Designing a nanobody against a Xanthomonadaceae solute-binding protein

A glutamate on a short helix, with two aspartates nearby in the sequence, gives this site an acidic stretch among its small and hydrophobic residues. The target is a solute-binding protein family 3/N-terminal domain-containing protein from Xanthomonadaceae, and the binder is a 123-residue nanobody.

Target sequence, possibly one domain of the protein: MFIRTWLALLLLSLAACNGYPRDTEGSSERARETMRVGVSHDPPFVELRAGHDPTGSEIELVQAFARDRGYTVEWIADGHDELMTALLDYRLHMVVGGHTDDSPWKDVGWSRDFVLRDPDGTLARRRFALPPGENAWQLTLDRYLHTRERMLR

Starting binder: EVQLVESGGGLVQPGGSLRLSCAASGFTVNDYAMSWVRQAPGKGLEWIGRISFVGKTYYNPSLKSLVTISRDNSKNTLYLQMNSLRAEDTATYYCARVLSVIGPGDIGGLAYWGQGTTVTVSS

Predicted structure:
């Protein structure tokens, strides 16, 4: 009687008392954030197609990051200027695609650079745009990108 | 469940004005780019315009002087104001949420289409 009561409480305690977030399971019922990601057409890295979710190597990277963190991803399509304006207004967590080396947006928080290989084998140096001054958010992404780069070498 | 319901269509005389409504549920209209599209009887779809989620508007150049897109966040509703209506503006009018933007007139990137509201311009 007492031993069975202890076993039941111990099993419940292991699930609850350890308090460890098993984010690897990524349950939608857990308190997880939705990552709002602006997408600009920029093939082969960001491919927008009517009636379909975006695809491309940058999209795959965003999805892998979101899975690692337990985020739900919401894709926001608009003109590139509108996405960047909304990013600077803290309405998006990230903008992917459409960036140039001489960006006119001076206050953007750029991620660390990362390298992607297109289908033709060409290497491209890419980066994601982040809201300015979001240091913890930027560090979270930059750590993931750094770890990924080390794993690929 | 995302839904869009168009309303405000009907019979109007040439030269008249009409405001169409698109009531959204299941999402906040301000969080997405939204478009209006029309289809005249026996014709293909014609893009009317888009309002970006930051509120900037883009119009089909052939319709720009006749139409205005707006939204009311307190009612979660998108509007299409049409003025100086002509018989050629007879069509079913749809609103839709933008899922992709490749160019300003791309109707292939639209989803969650409403059922449409019919406007008939006749004397």
């Amino acid at each position: 009687m007492f031993i069975r009561t202890w076993l039941a409480l111990l099993l419940l305690s292991l699930a609850a008392c350890n308090g460890y977030p098993r984010d690897t399971e990524g349950s939608s019922e857990r308190a997880r954030e939705t990552m709002r990601v602006g997408v600009s057409h920029d093939p082969p890295f960001v491919e927008l197609r009517a009636g379909h979710d975006p695809t491309g190597s940058e999209i795959e990277l965003v999805q892998a990051f979101a899975r690692d963190r337990g985020y739900t991803v919401e894709w926001i399509a608009d003109g590139h200027d509108e996405l960047m304006t909304a990013l600077l207004d803290y309405r998006l967590h990230m903008v992917v695609g459409g960036h140039t080396d001489d960006s006119p947006w001076k206050d953007v928080g750029w991620s660390r650079d990362f390298v992607l290989r297109d289908p033709d084998g060409t290497l491209a140096r890419r980066r994601f745009a982040l809201p300015p001054g979001e240091n913890a958010w930027q560090l979270t992404l930059d750590r993931y990108l750094h770890t990924r780069e080390r794993m690929l070498r | 469940e995302v839904q869009l319901v168009e309303s405000g269509g009907g019979l109007v005389q040439p030269g008249g004005s009409l405001r169409l409504s698109c009531a959204a549920s299941g999402f906040t209209v301000n969080d997405y780019a939204m478009s209006w599209v029309r289809q005249a009887p026996g014709k293909g779809l014609e893009w009317i315009g888009r309002i970006s989620f930051v509120g900037k508007t883009y119009y089909n150049p052939s319709l720009k002087s006749l139409v205005t897109i707006s939204r009311d966040n307190s009612k979660n509703t998108l509007y299409l104001q049409m003025n100086s209506l002509r018989a050629e503006d007879t069509a079913t009018y749809y609103c839709a949420r933008v899922l992709s933007v490749i160019g300003p007139g791309d109707i292939g990137g639209l989803a969650y289409w409403g059922q449409g509201t019919t406007v008939t311009v006749s004397s």

Every structure and outcome here comes from computation, and none from experiment. Numbering runs sequentially along each chain and follows no antibody scheme. Each design is made from the best one so far, called the parent sequence, and compared with it. Substitutions are always in the binder, within its variable loops CDR1, CDR2 and CDR3.

1. Problem: V101→E + I102→F puts an acid and an aromatic ring into CDR3. The starting binder has no reliable placement on the target, so the old contacts are unknown. What would you expect? Solution: Expect weaker binding, likely. This design cannot be placed reliably either, which leaves no contacts to explain the drop. The starting binder remains the parent sequence.

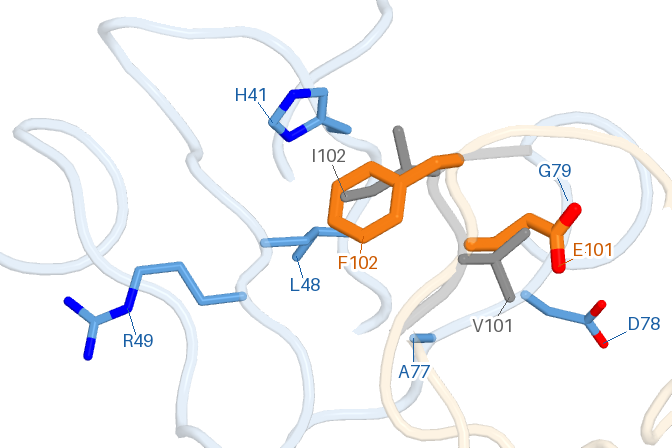
V101→E + I102→F near target H41, L48, A77 and D78, with old side chains gray, new ones orange and target residues blue. Dashes in these pictures mark polar contacts in a single prediction; the text follows the consensus of the predictions, so the two can differ.

2. Problem: N30→G + A33→W removes one CDR1 side chain and greatly enlarges another, neither with known partners. Can this design out-bind the parent sequence? Solution: No, it is predicted to fall short. Glycine can loosen a loop and tryptophan needs room, but with the docking still uncertain, neither can be singled out. Both are dropped.

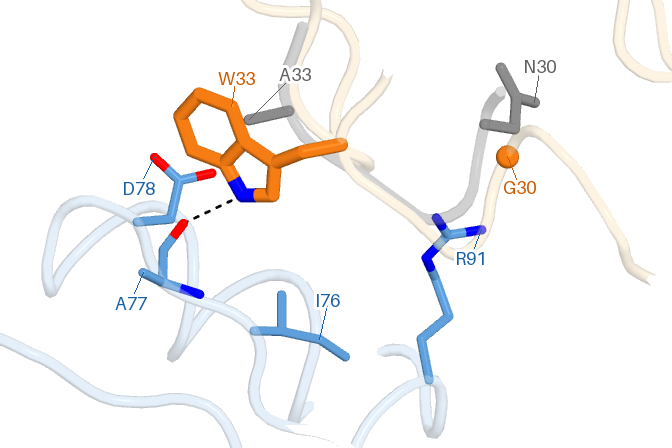
N30→G + A33→W, shown with target I76, A77, D78 and R91.

3. Problem: F53→Y + G108→L adds a hydroxyl to a CDR2 ring and a branched side chain to CDR3, again at positions without established contacts. Would the complex be more or less stable? Solution: Less stable, by prediction. No dependable arrangement emerges to show why, and the parent sequence stays.

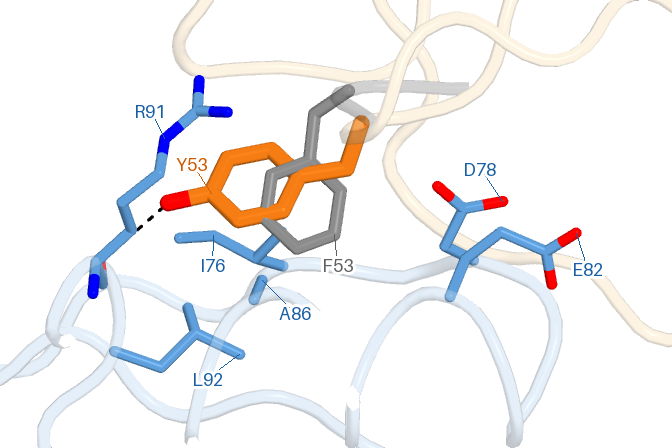
F53→Y near target I76, D78, A86 and R91, with the old binder laid onto the new pose.

4. Problem: F53→L replaces the same CDR2 ring, whose partners are unknown, with a smaller aliphatic side chain. What would you expect against the target? Solution: Expect much stronger binding, probably. The nanobody now takes up a well-defined position. The backbone of L53 hydrogen-bonds to target D78 and R91, and the residue rests against target D78 and A86. Leucine plausibly fits between loop and helix where a rigid ring hinders a close approach. This design becomes the parent sequence.

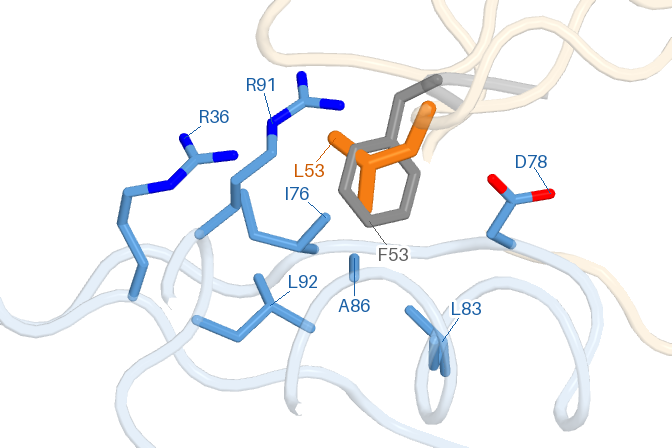
F53→L among target I76, D78, L83, A86 and R91.

5. Problem: V101→M lengthens a CDR3 residue that lies against target A77 and D78. Can it out-bind the parent sequence? Solution: Yes, it is predicted to. M101 keeps the contact with target D78 but gives up A77, and binder G108 loses a backbone hydrogen bond to target G51. These losses do not explain the gain, although a flexible, unbranched side chain may sit more comfortably here. M101 is carried forward.

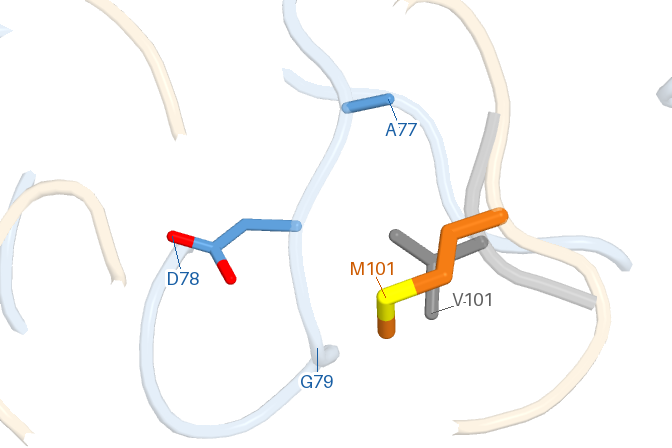
V101→M beside target A77, D78 and G79.

6. Problem: S52→R puts a long, positive side chain in place of a CDR2 serine that touches target E82. Would the complex be more or less stable? Solution: Much less stable in the model, which no longer places the binder with confidence. Arginine complements glutamate in charge, but it probably lacks room so near the backbone hydrogen bonds of binder L53. Serine stays.

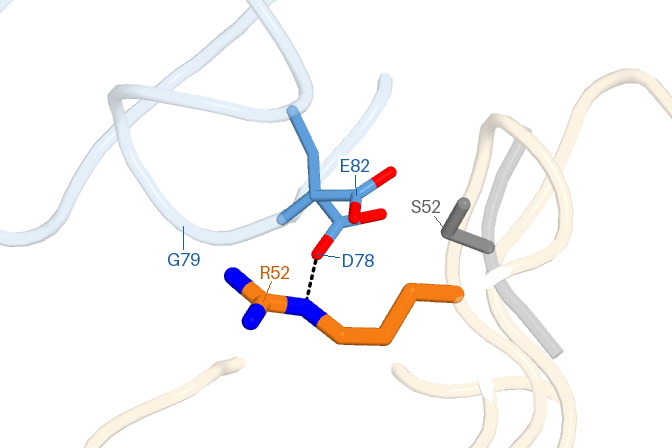
S52→R with target D78, G79 and E82.

7. Problem: S100→R enlarges a CDR3 serine that only grazes target L48, R49, A50 and A77. What would you expect? Solution: Expect roughly unchanged binding. R100 hydrogen-bonds to the backbone of target H52, forms a salt bridge with target D53 and leans on target P54. The cost of immobilizing a long side chain and stripping water from its charge may cancel these gains. The substitution is not kept.

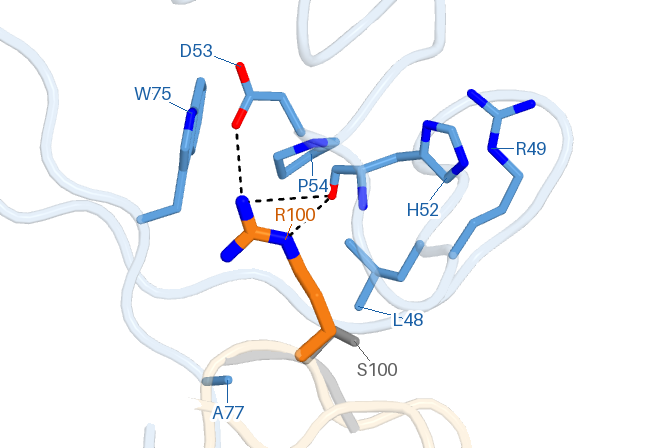
S100→R with target R49, H52, D53 and P54.

8. Problem: Y32→D + V54→Q alters two loops. In CDR1, Y32 hydrogen-bonds to target E74 and lies against it and I76, while V54 in CDR2 meets E82, T85 and A86 on the target helix. Can this design out-bind the parent sequence? Solution: No, it is predicted to fall far short, and its placement becomes uncertain. Aspartate would face a like charge in target E74, and glutamine would bring a longer, polar group to a compact contact. Either could be responsible, and neither is kept.

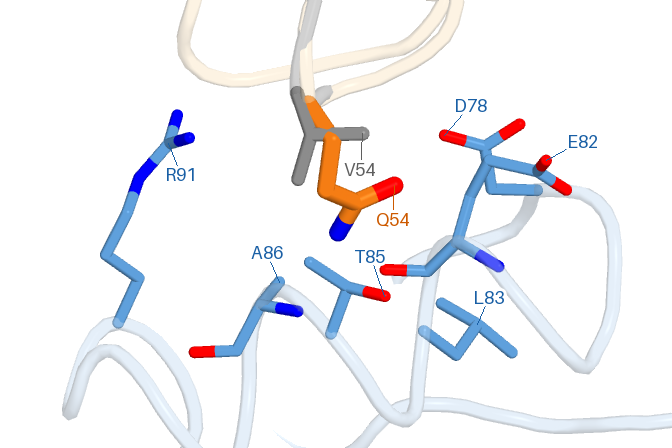
V54→Q near target E82, T85 and A86, with the variant laid onto the earlier design's pose.

9. Problem: L53→F restores the original ring, now with M101 present. Leucine touches target D78 and A86 and bonds through its backbone to target D78 and R91. Would the complex be more or less stable? Solution: Much less stable, as computed. Yet F53 keeps those interactions and also presses against target I76, L83, R91 and L92. Binder D31 trades its packing against target R36 for a salt bridge with R91, and binder V54 loses target T85. The ring may force its neighbors into a poorer fit, so touching more residues need not help. Leucine stays.

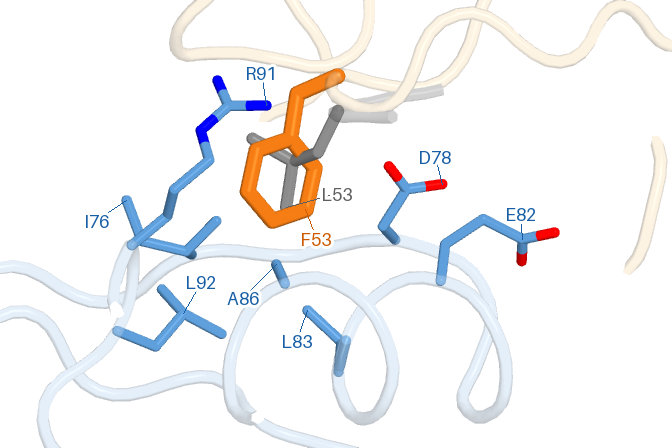
L53→F among target I76, D78, L83, A86, R91 and L92.

10. Problem: K56→R + S100→T makes two conservative changes. K56 in CDR2 hardly reaches target E82, and S100 brushes target L48, R49, A50 and A77. What would you expect? Solution: Expect stronger binding, probably. R56 lies against target E82 and forms a salt bridge with it, while T100 settles onto target A50. Arginine's broad charged group suits a carboxylate, and threonine's extra methyl suits alanine, but their contributions cannot be separated. Both enter the parent sequence.

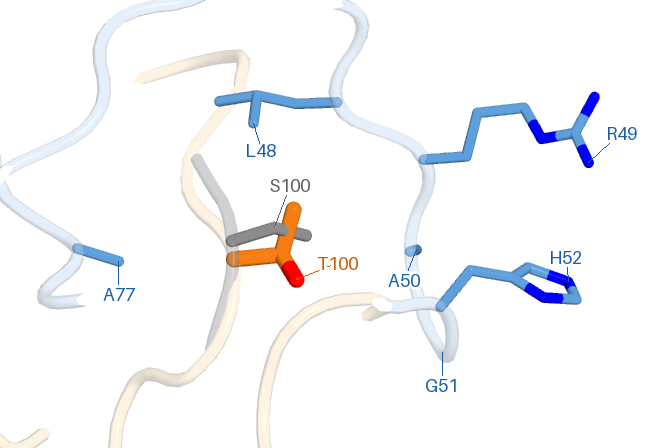
S100→T beside target L48, R49, A50 and A77.

11. Problem: N30→D + L53→I changes two residues whose backbones hydrogen-bond to target R91. L53 also bonds to target D78 and touches it and A86. Can this design out-bind the parent sequence? Solution: No, the prediction is a tie. The backbone bonds survive, and I53 touches target I76 and A86, while D30 gains no salt bridge. Position 53 seems to accept another aliphatic residue of the same size, though the two substitutions could offset each other. Neither is adopted.

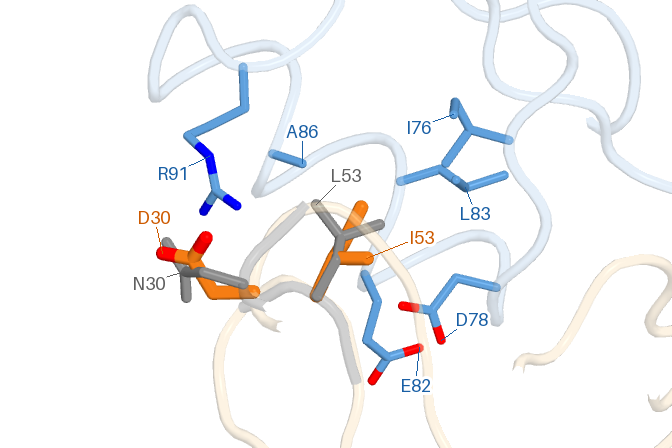
N30→D + L53→I with target I76, D78, A86 and R91.

12. Problem: S52→N + L53→A enlarges the serine beside target E82 and trims the leucine beside target D78 and A86. Would the complex be more or less stable? Solution: Much less stable, by prediction, with no trustworthy docking. Asparagine may crowd position 52, as suspected for arginine, and alanine may leave a gap where leucine sits. The pair does not show which matters more, and both are discarded.

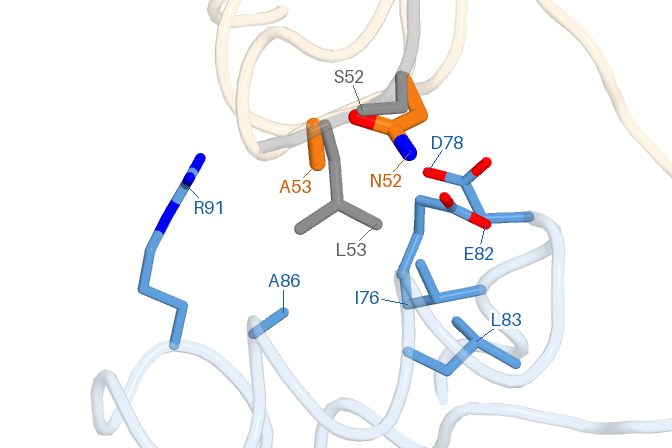
S52→N + L53→A near target D78, E82 and A86, with the variant laid onto the earlier design's pose.

13. Problem: I102→L moves the branch point of a CDR3 side chain that contacts target H41 and L48. What would you expect? Solution: Expect about the same binding. L102 keeps target L48 and loses H41, which suggests that hydrophobic contact with L48 matters more than exact shape. The parent sequence retains isoleucine.

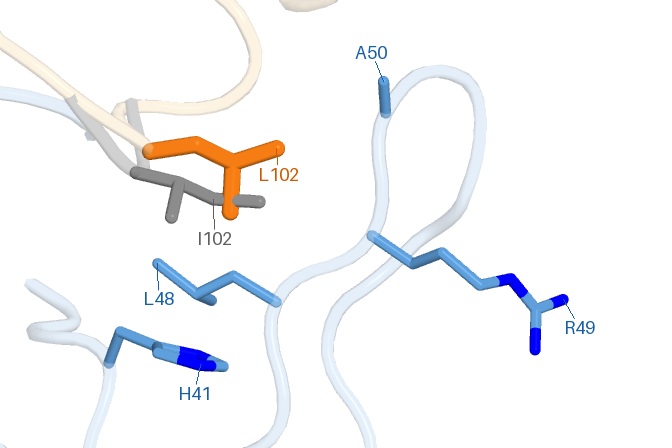
I102→L beside target H41, L48, R49 and A50.

14. Problem: Y58→N + T100→W shortens a CDR2 tyrosine that touches and hydrogen-bonds to target E82, and enlarges the threonine on target A50. Can this design out-bind the parent sequence? Solution: No, it falls far short in the prediction. W100 spreads over target L48, R49 and A50 and bonds to the R49 backbone, but N58 makes no lasting contact. Losing the tyrosine's hold on E82 is a likely cause, although tryptophan's bulk may carry its own cost. Both are dropped.

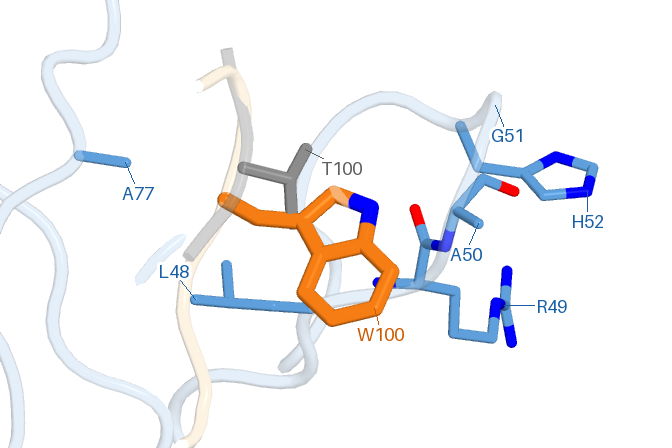
T100→W with target L48, R49, A50 and G51.

15. Problem: V54→I + I102→G adds a carbon to the valine on target E82, T85 and A86, and removes the side chain on target H41 and L48. Would the complex be more or less stable? Solution: Less stable, as modelled. I54 keeps the same partners, whereas G102 has no persistent ones. Binder T100 and M101 pick up target R49 and A77, respectively, but binder R50 loses its salt bridge to target D78 and binder R56 its packing against target E82. Removing a hydrophobic support may shift the interface, though I54 could contribute. The parent sequence stays.

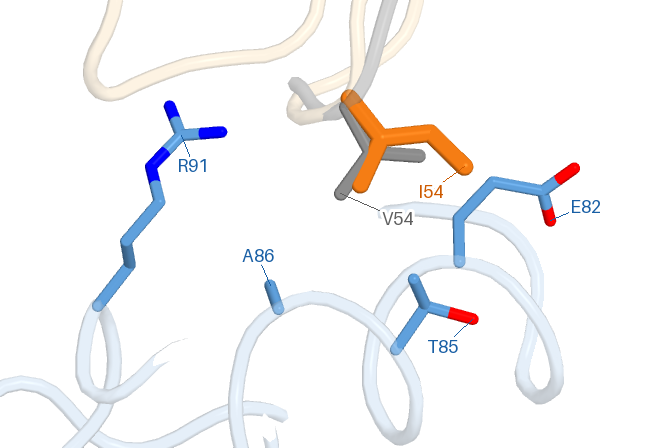
V54→I beside target E82, T85, A86 and R91.

16. Problem: L53→H + V54→W puts rings at adjacent CDR2 positions that together cover target D78, E82, T85 and A86. What would you expect? Solution: Expect much weaker binding, likely. The binder no longer has a convincing position. Histidine is more polar than leucine and tryptophan far larger than valine, so one or both probably keep the loop from seating against the target helix. Neither is kept.

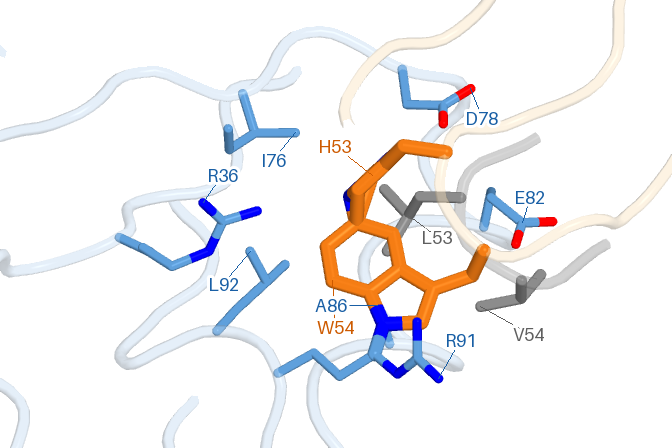
L53→H + V54→W with target I76, D78, E82, A86 and R91.

17. Problem: L53→D + G108→V puts an acid in place of the leucine on target D78 and A86, and adds a side chain to a CDR3 glycine that skims target A50 and G51. Can this design out-bind the parent sequence? Solution: No, predicted binding is far weaker, and the docking is unresolved. The new aspartate would sacrifice hydrophobic contact and could repel target D78, while valine might restrict the bend of CDR3. The causes cannot be separated, and the parent sequence stands.

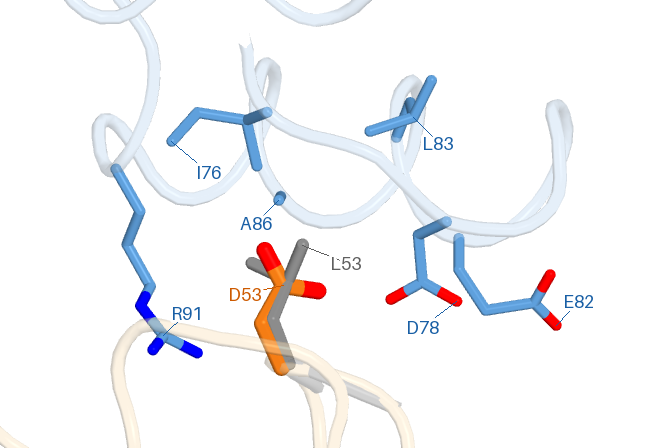
L53→D near target D78, A86 and R91, with the variant laid onto the earlier design's pose.

18. Problem: L99→M exchanges hydrophobic side chains at a CDR3 position in faint contact with target A77. Would the complex be more or less stable? Solution: About equally stable, by prediction. M99 touches target A77 just as lightly, so the exchange probably alters little at the interface. Leucine is retained.

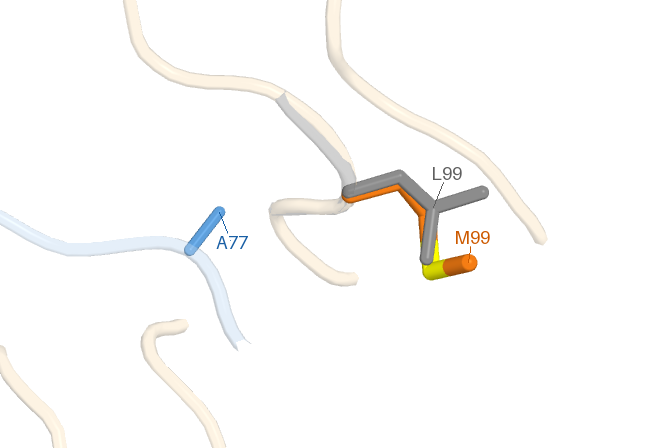
L99→M beside target A77.

The best overall is design 10, which carries F53→L + K56→R + S100→T + V101→M. Its interface is modelled with confidence, and it is predicted to bind far better than the starting nanobody.

Final binder: EVQLVESGGGLVQPGGSLRLSCAASGFTVNDYAMSWVRQAPGKGLEWIGRISLVGRTYYNPSLKSLVTISRDNSKNTLYLQMNSLRAEDTATYYCARVLTMIGPGDIGGLAYWGQGTTVTVSS

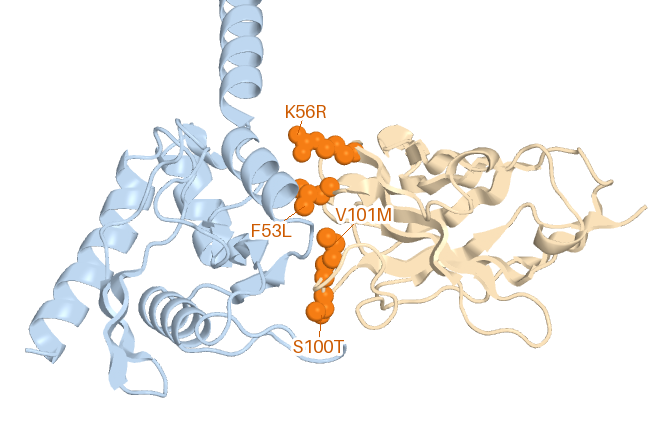
The whole final complex, with the target pale blue, the binder pale orange and the side chains that differ from the start as orange spheres.

The predictions favor a binder whose CDR2 fits closely against target D78, the helix from E82 to A86, and R91. Binder position 53 matters most clearly. It calls for a medium aliphatic side chain, leucine or perhaps isoleucine, with its backbone bonded to target D78 and R91. A small serine at 52 and a compact valine at 54 flank it. Around them, binder R50 pairs with target D78, and binder R56 and Y58 offer a positive charge and a hydroxyl to target E82.

In the favored CDR1, Y32 lies on target E74 and I76, while the backbones of N30 and D31 bond to target R91 and R36, respectively. The favored CDR3 has threonine at 100 against target A50, methionine at 101 against target D78, and isoleucine or leucine at 102 against target L48.

The predictions most directly disfavor phenylalanine at binder position 53 and arginine at 52. Paired substitutions also caution, less conclusively, against tiny or polar residues at 53, long or bulky ones at 54, and removing the side chains of Y32, Y58 or I102. Extra contacts alone do not ensure better predicted binding, and the safer choice is a side chain that leaves the close fit of CDR2 undisturbed.